Side-chain swaps in a minibinder against GreA

The starting design was an 87-residue, four-helix minibinder, modelled with its first, third and fourth helices against the transcription elongation factor GreA from Clostridia. Every structure and binding effect described here was predicted by computation rather than measured.

Target sequence: MAEVVQLTLAGKKALEDKLEYLKNVRRAEITEEIAVARSFGDLSENAEYDAAKDAQAHNELEIMELEAMLKNVVIIDETHTDGKTVTMGSIVRIKFVDLGFEDEFKIVGSAEADIDAKPKSISNDSPVGAALLGKSIDEITNVEAPGGLMKVKIISIRR

Starting binder sequence: GAEELIEEIVEIFERLYEILKGDPYFRRQYRIYARRMRRVLESDLPAEEKARRVSRILLRLRHRFLFAGPEQRRLLRALDEAAEARQ

Co-folded model of the target and the binder:
Amino acid sequence: MAEVVQLTLAGKKALEDKLEYLKNVRRAEITEEIAVARSFGDLSENAEYDAAKDAQAHNELEIMELEAMLKNVVIIDETHTDGKTVTMGSIVRIKFVDLGFEDEFKIVGSAEADIDAKPKSISNDSPVGAALLGKSIDEITNVEAPGGLMKVKIISIRR
Amino acid sequence: GAEELIEEIVEIFERLYEILKGDPYFRRQYRIYARRMRRVLESDLPAEEKARRVSRILLRLRHRFLFAGPEQRRLLRALDEAAEARQ
């Protein structure tokens, strides 16, 4: 059974608009960025080429995920959350305890995640996102990352 | 101001290395991002623009290791390997 994606009506519309943007605008922008970076002629130390290729990979993955997701959407009512625990769609402010830094982002599905958005969003299956789901305000939890564990503290949760 | 924000970002960038340096892929990527960071810091750009650019560099590094899910990280690694093979 294909996974069903639960979205608000506004969330579905936002994803549809994002898909159109990624396919019709962003794809062309990235292609131009790659062409410009390649014109420098030195690929061994070409940071702009590396960044453009990263953007390309992300854009194409995002398109594929959005298309798959939008085939299996169930619209949900926004009246159910109590604001005390992190759920899909929560806007969470956290402290990276070991870094001494606070950050704020929205927890979304992998195809919705956009670090360029306002507020920026991160994937629920990322190390940070997965560690936060189901957690409560003031809770400290461990983030499992490729290089080790780090502690984050939940400062606030809002919608 | 902008100079204080830059100092904060650089400190976080350096602390991130100390936390994640055990991962060889992270160490490789960190060197690339450190080079980008250094170029911005050494530029003639206004402090406010430097702050925006170093913030983006840190965000992109965190994306690779903390914010992207497993499939996105796998794709990013494959692209990096392909880029290295072209050198």

The binder's first helix laid Ile12, Arg15 and Ile19 across a hydrophobic patch formed by target Leu99, Phe101 and Met150. Its third helix set Phe67 among target Phe96, Ile122 and Val128, and paired arginines with target Asp54, Asp103 and Asp116. Leucines on the fourth helix rested on target Ala57 and Leu61. Each variant was made from, and compared with, the best design so far, called the parent sequence.

The swap I19V, in the first helix, sharply reduced predicted binding. Ile19 had lain against target Leu99 and Met150, and the variant could not be placed reliably on GreA. Valine is one carbon shorter, which suggests that reach toward this patch mattered.

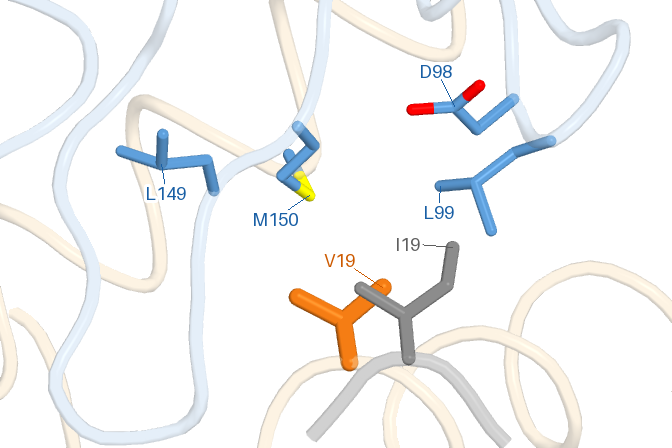
I19V laid onto the parent's pose near target Leu99 and Met150, with the old side chain gray, the new one orange and target residues blue. The close-ups each come from a single predicted structure, whose polar contacts are dashed; the description keeps to bonds found in a majority of the models.

Combining R64M in the third helix with R86P in the fourth gave a far poorer predicted binder. Arg64 had formed a salt bridge with target Asp54, while Arg86 only grazed target Tyr49. No dependable complex emerged. Either the lost charge pair or proline's disturbance of the helix could have been responsible.

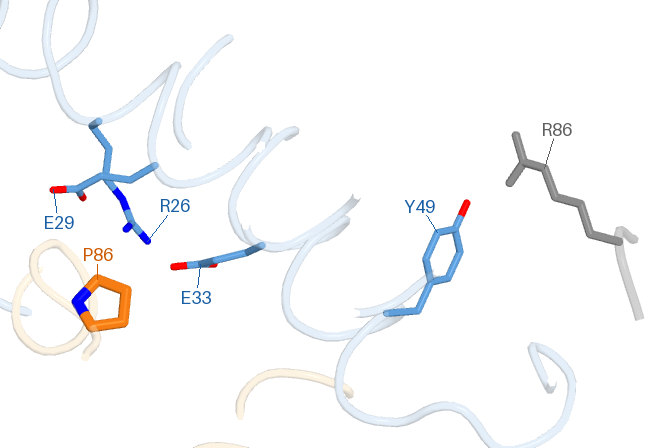
R86P laid onto the parent's pose, with target Arg26, Glu29, Glu33 and Tyr49.

With H63L, in the third helix, predicted affinity decreased. His63 had rested on target Ile115, and the variant's placement was uncertain. Leucine would seem a natural partner for isoleucine, so the flat shape or polarity of histidine may have counted for more than hydrophobicity.

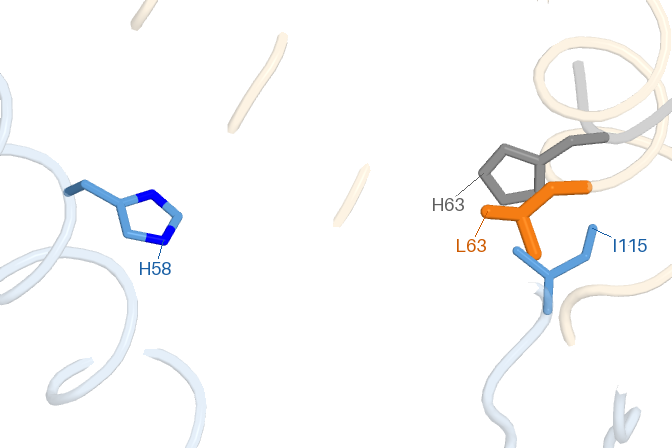
H63L with target His58 and Ile115.

G69L, in the loop between the third and fourth helices, was predicted to weaken binding greatly. Gly69 had lightly brushed target Ser123, Asp125 and Ser126, and the variant found no settled position. The turn probably needed glycine's backbone freedom, or had no room for a side chain.

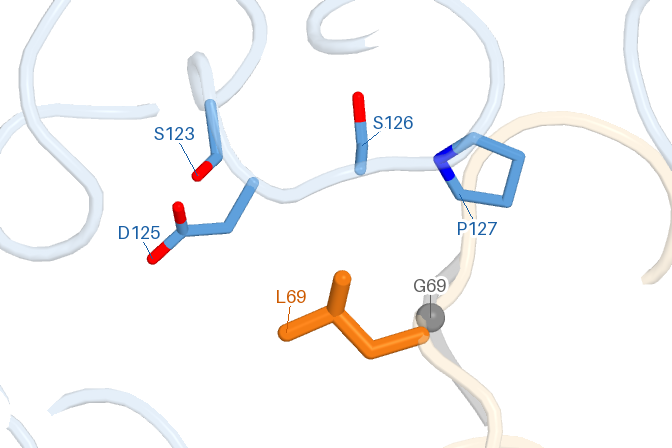
G69L with target Ser123, Asp125, Ser126 and Pro127.

Predicted affinity fell steeply with R15L, in the first helix. Arg15 had both leaned on target Leu99 and hydrogen-bonded to its backbone. Leucine can offer nonpolar contact but no side-chain hydrogen bond, a plausible cause, although the model was too uncertain to show its contacts.

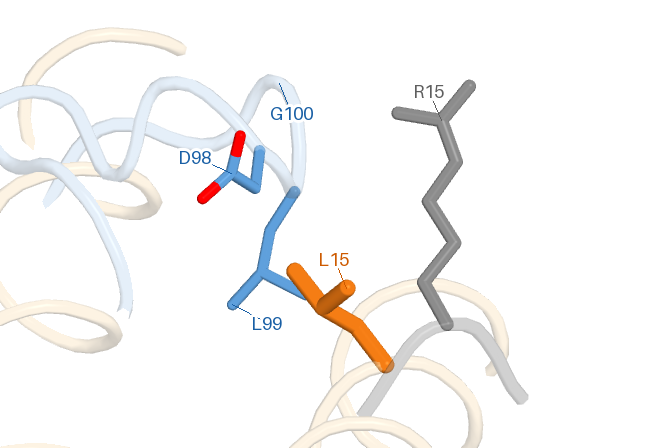
R15L laid onto the parent's pose beside target Asp98, Leu99 and Gly100.

R15P together with Q87V, at the binder's C-terminus, also greatly reduced predicted binding. Gln87 had no lasting contact with GreA, and the variant had no clear binding mode. Proline would remove the hydrogen bond to target Leu99 and could distort the first helix, making it the likelier cause, though the swaps were not separated.

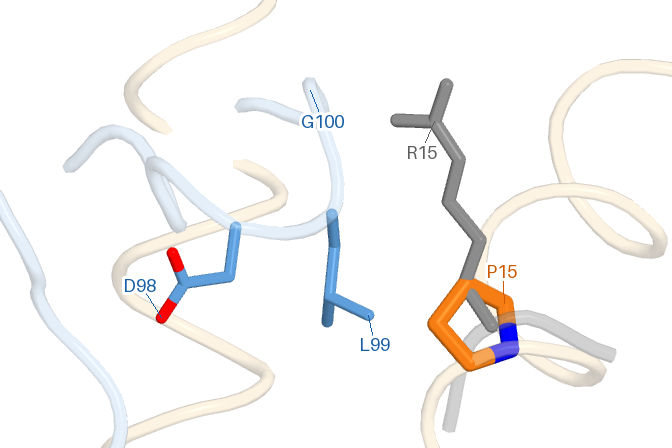
R15P overlaid on the parent's pose, with target Asp98, Leu99 and Gly100.

R15M made a much poorer predicted binder as well. Methionine is long and flexible like arginine, yet it gave no trustworthy complex. None of the three replacements could donate a side-chain hydrogen bond to target Leu99, which points to arginine's charged, hydrogen-bonding tip as the useful part.

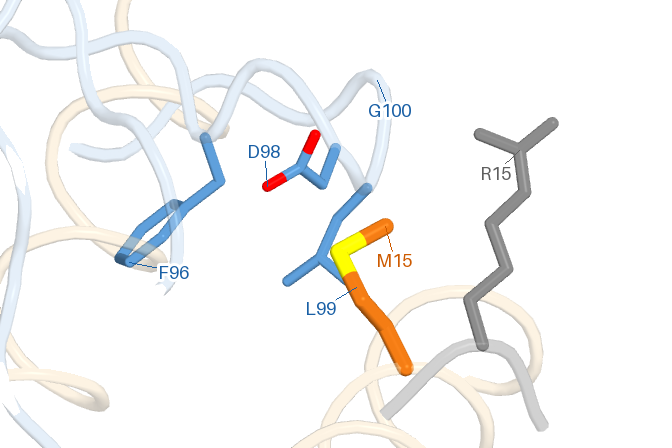
R15M overlaid on the parent's pose, with target Phe96, Asp98, Leu99 and Gly100.

The pair I19R and Q72L, in the first and fourth helices, strongly decreased predicted affinity. The first swap put a charge where Ile19 had met target Leu99 and Met150, and the second removed the amide that hydrogen-bonded to the backbone of target Ser110. Either could have hurt, and the new contacts could not be established.

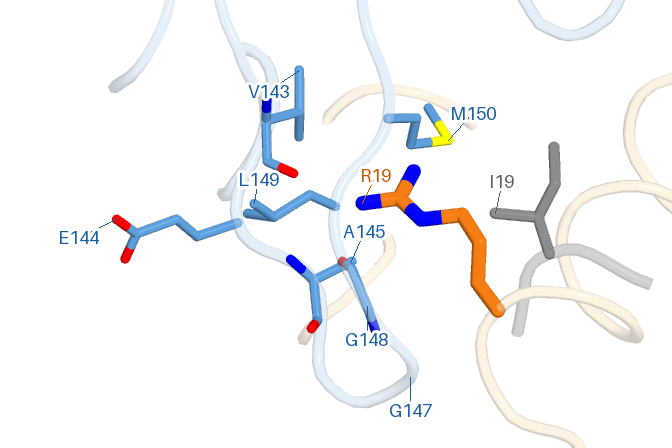
I19R laid onto the parent's pose near target Val143, Ala145, Leu149 and Met150.

L5A, early in the first helix, greatly improved predicted binding, and this variant replaced the starting design as the parent sequence. Neither leucine nor alanine here touched GreA consistently, so direct contacts do not explain the result. Farther along, binder Leu20 gained contact with target Gly148 and Met150, and binder Gly22 formed a backbone-to-backbone hydrogen bond with target Gly147. The smaller side chain may have let the helix settle differently.

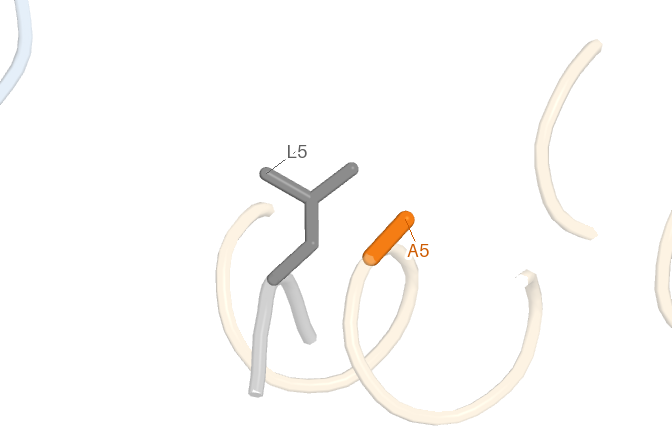
L5A, with no target residue close enough to be drawn.

R56N with F67V, both in the third helix, was predicted to weaken binding severely. Arg56 had paired with target Asp116. Phe67 had nestled among target Phe105, Ile122 and Val128, its backbone hydrogen-bonded to target Ser123 and Ser126. The variant could not be positioned with confidence. Valine probably left that hydrophobic pocket underfilled, though this pair alone could not apportion the loss.

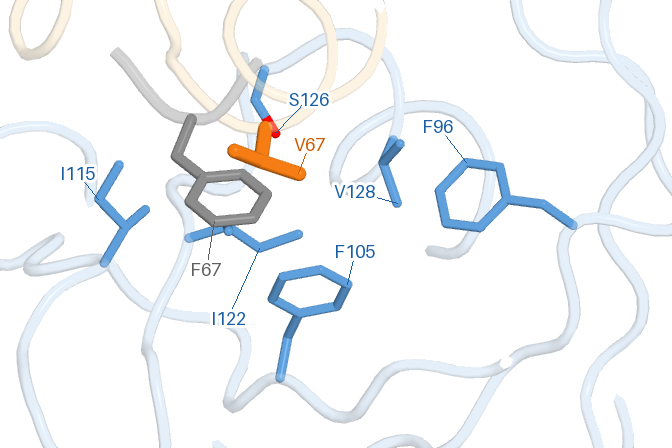
F67V with target Phe96, Phe105, Ile122 and Val128.

A far poorer predicted binder came from R35Q in the second helix and R73W in the fourth. Arg35 had only skimmed target Glu45 and Ala47, whereas Arg73 lay against target Pro127. No reliable arrangement was found. Tryptophan's bulk may have been hard to accommodate, or losing two positive charges may have lessened attraction to this acidic target.

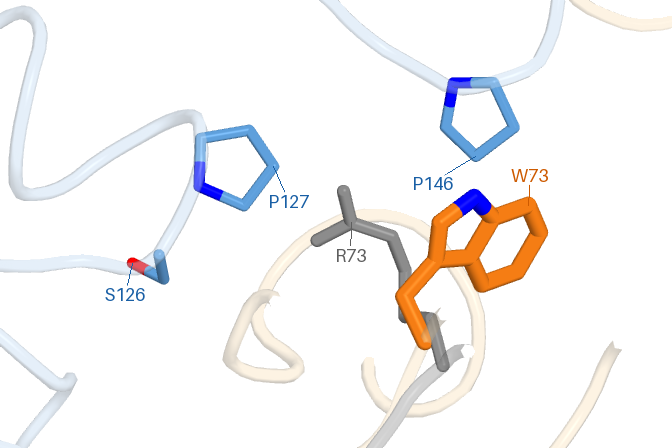
R73W with target Ser126, Pro127 and Pro146.

L16K, in the first helix, caused a large decrease in predicted affinity. Leu16 had touched target Leu99, and where lysine would sit remained unresolved. Burying a charge at this nonpolar patch would probably be costly.

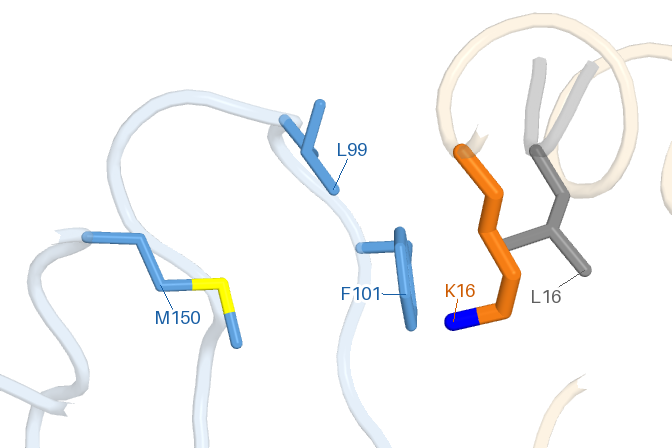
L16K with target Leu99, Phe101 and Met150.

R62M, in the third helix, increased predicted affinity and joined L5A in the parent sequence. Arg62 had contacted target Phe101 and formed a salt bridge with target Asp103. Methionine gave up the bridge but reached both Phe96 and Phe101 of the target, suggesting that a flexible nonpolar chain suited these rings better. Elsewhere, binder His63, Phe67 and Leu79 gained contact with target Ala113, Ile115 and His58 respectively, while binder Leu20, Leu59 and Leu75 lost some packing.

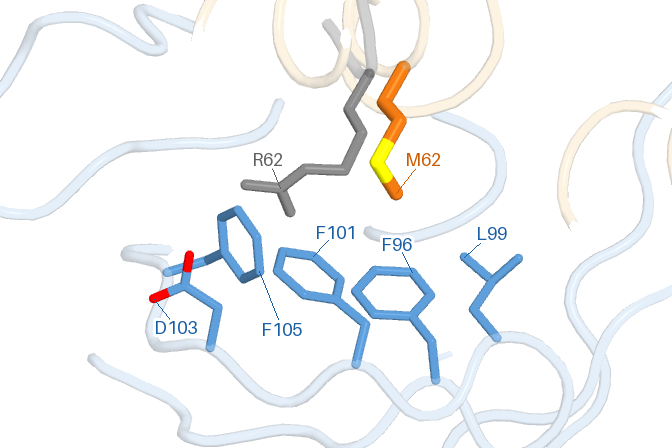
R62M with target Phe96, Phe101 and Asp103.

Predicted binding was essentially unchanged by R56S, which was not kept. Serine lost the salt bridge to target Asp116 and made no steady contact of its own, while binder Leu75 returned to target Leu61. The bridge thus seemed dispensable, which casts more suspicion on F67V in the earlier pair.

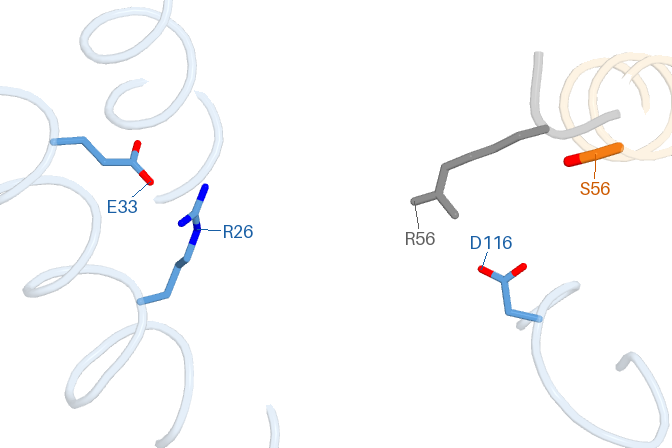
R56S with target Arg26, Glu33 and Asp116.

I12V, in the first helix, left predicted affinity about the same, and the parent sequence stood. Valine met target Leu99 and Phe101 just as isoleucine had. The shortening that was so costly at binder position 19 was tolerated here, presumably because the smaller residue still reached its partners.

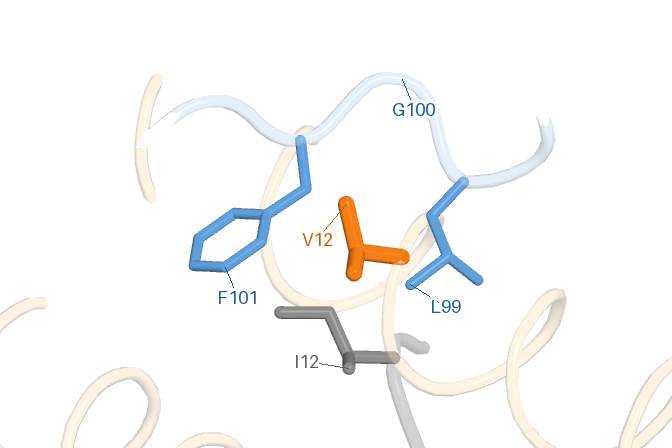
I12V with target Leu99, Gly100 and Phe101.

R36K, in the second helix, made no appreciable difference to predicted binding and was not carried forward. Neither residue engaged GreA steadily, and the swap preserved the positive charge.

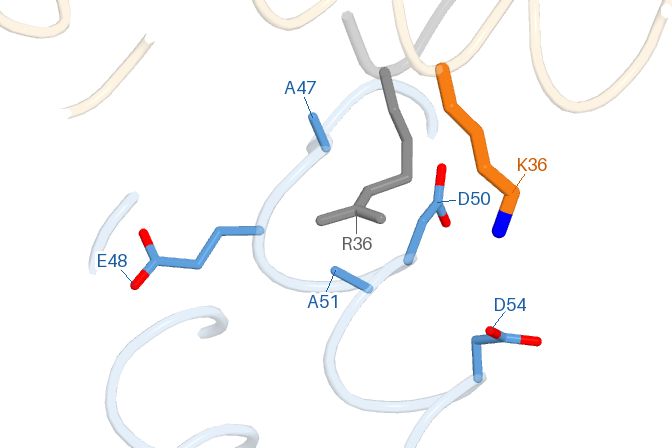
R36K with target Glu48, Asp50 and Asp54.

Together, L20H in the first helix and F67Y in the third reduced predicted binding. His20 kept leucine's contact with target Met150, added target Ala145, Pro146 and Gly147, and hydrogen-bonded to the Gly147 backbone, but binder Gly22 lost its own bond there. Tyr67 stayed in the pocket and hydrogen-bonded to target Asp103, yet lacked the backbone bonds that Phe67 had made to target Ser123 and Ser126. The new side-chain bonds may not have repaid the lost backbone ones, though neither swap was tested alone.

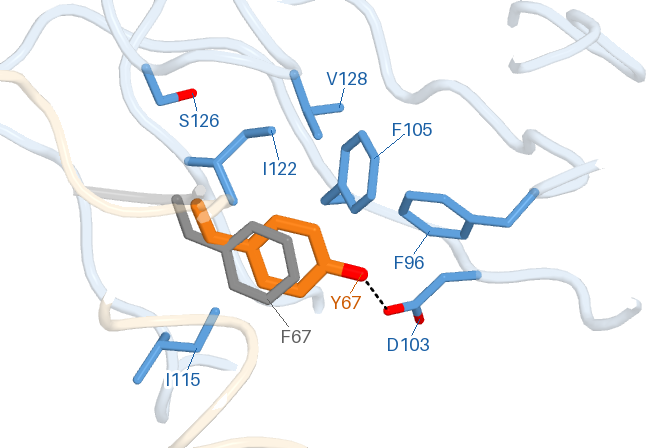
F67Y with target Phe96, Asp103, Phe105, Ile122 and Val128.

R60T in the third helix with P70A at the start of the fourth gave a better predicted binder, and both swaps were kept. Arg60 had pressed against target Ile115, which threonine scarcely reached. Pro70 had rested on target Asp125, whereas Ala70 hydrogen-bonded to it through its backbone. Binder Gly69 also gained a backbone bond to target Ser123, while binder Phe67 and Leu79 lost touch with target Ile115 and His58 respectively. Alanine has the backbone NH that proline lacks, an appealing explanation, but R60T may have contributed too.

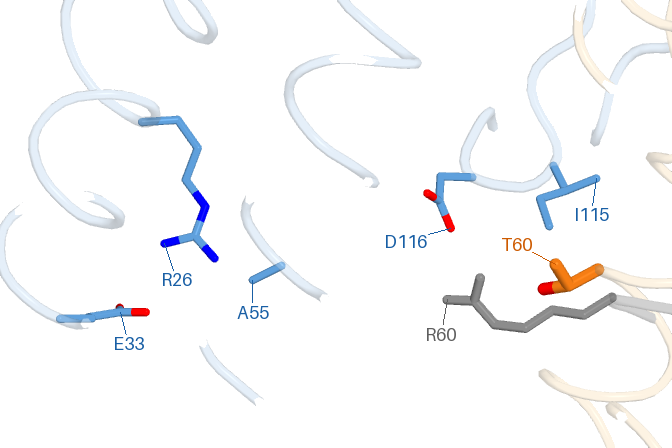
R60T with target Ile115 and Asp116.

That variant, carrying L5A, R60T, R62M and P70A, was the best overall. It was a far better predicted binder than the starting design, and its interface was modelled with confidence.

Final binder sequence: GAEEAIEEIVEIFERLYEILKGDPYFRRQYRIYARRMRRVLESDLPAEEKARRVSRILLTLMHRFLFAGAEQRRLLRALDEAAEARQ

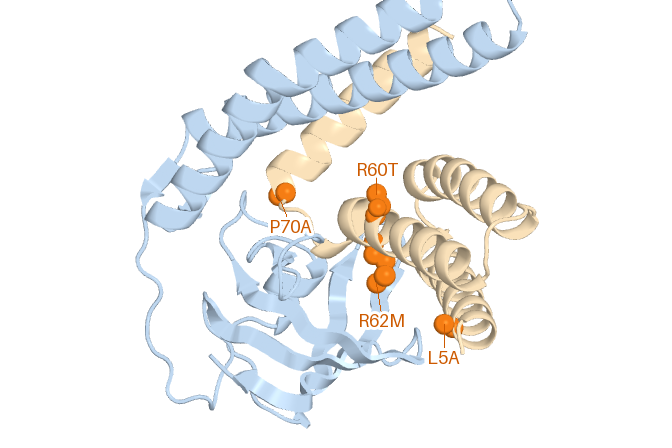
The whole final complex, with GreA pale blue, the binder pale orange and the side chains that differ from the start as orange spheres.

The predictions favor a binder that covers GreA's hydrophobic strand residues and hydrogen-bonds to the neighboring loops. On the binder's third helix, that means phenylalanine at position 67, among target Phe96, Phe105, Ile122 and Val128, methionine at 62 against target Phe96 and Phe101, and histidine rather than leucine at 63 beside target Ile115. On the first helix, it means nonpolar residues at 12, 16 and 19 around target Leu99, with isoleucine preferred to valine at 19, and arginine at 15 to bond to the target's backbone. The binder's own backbone from Leu66 to Ala70 engages target Ser123, Asp125, Ser126 and Val128, and did best with glycine at 69 and alanine at 70, the latter tested only alongside Thr60. Away from the interface, alanine was favored over leucine at binder position 5.

Binder positions 12, 36 and 56 tolerated valine, lysine and serine respectively, and the salt bridges from positions 56 and 62 were not needed. The predictions argue against putting charge into the nonpolar face of the first helix, replacing Arg15 with a nonpolar residue, or adding bulk at Gly69. Less directly, since the evidence came from paired swaps, they also discourage shrinking Phe67 or giving it a hydroxyl group.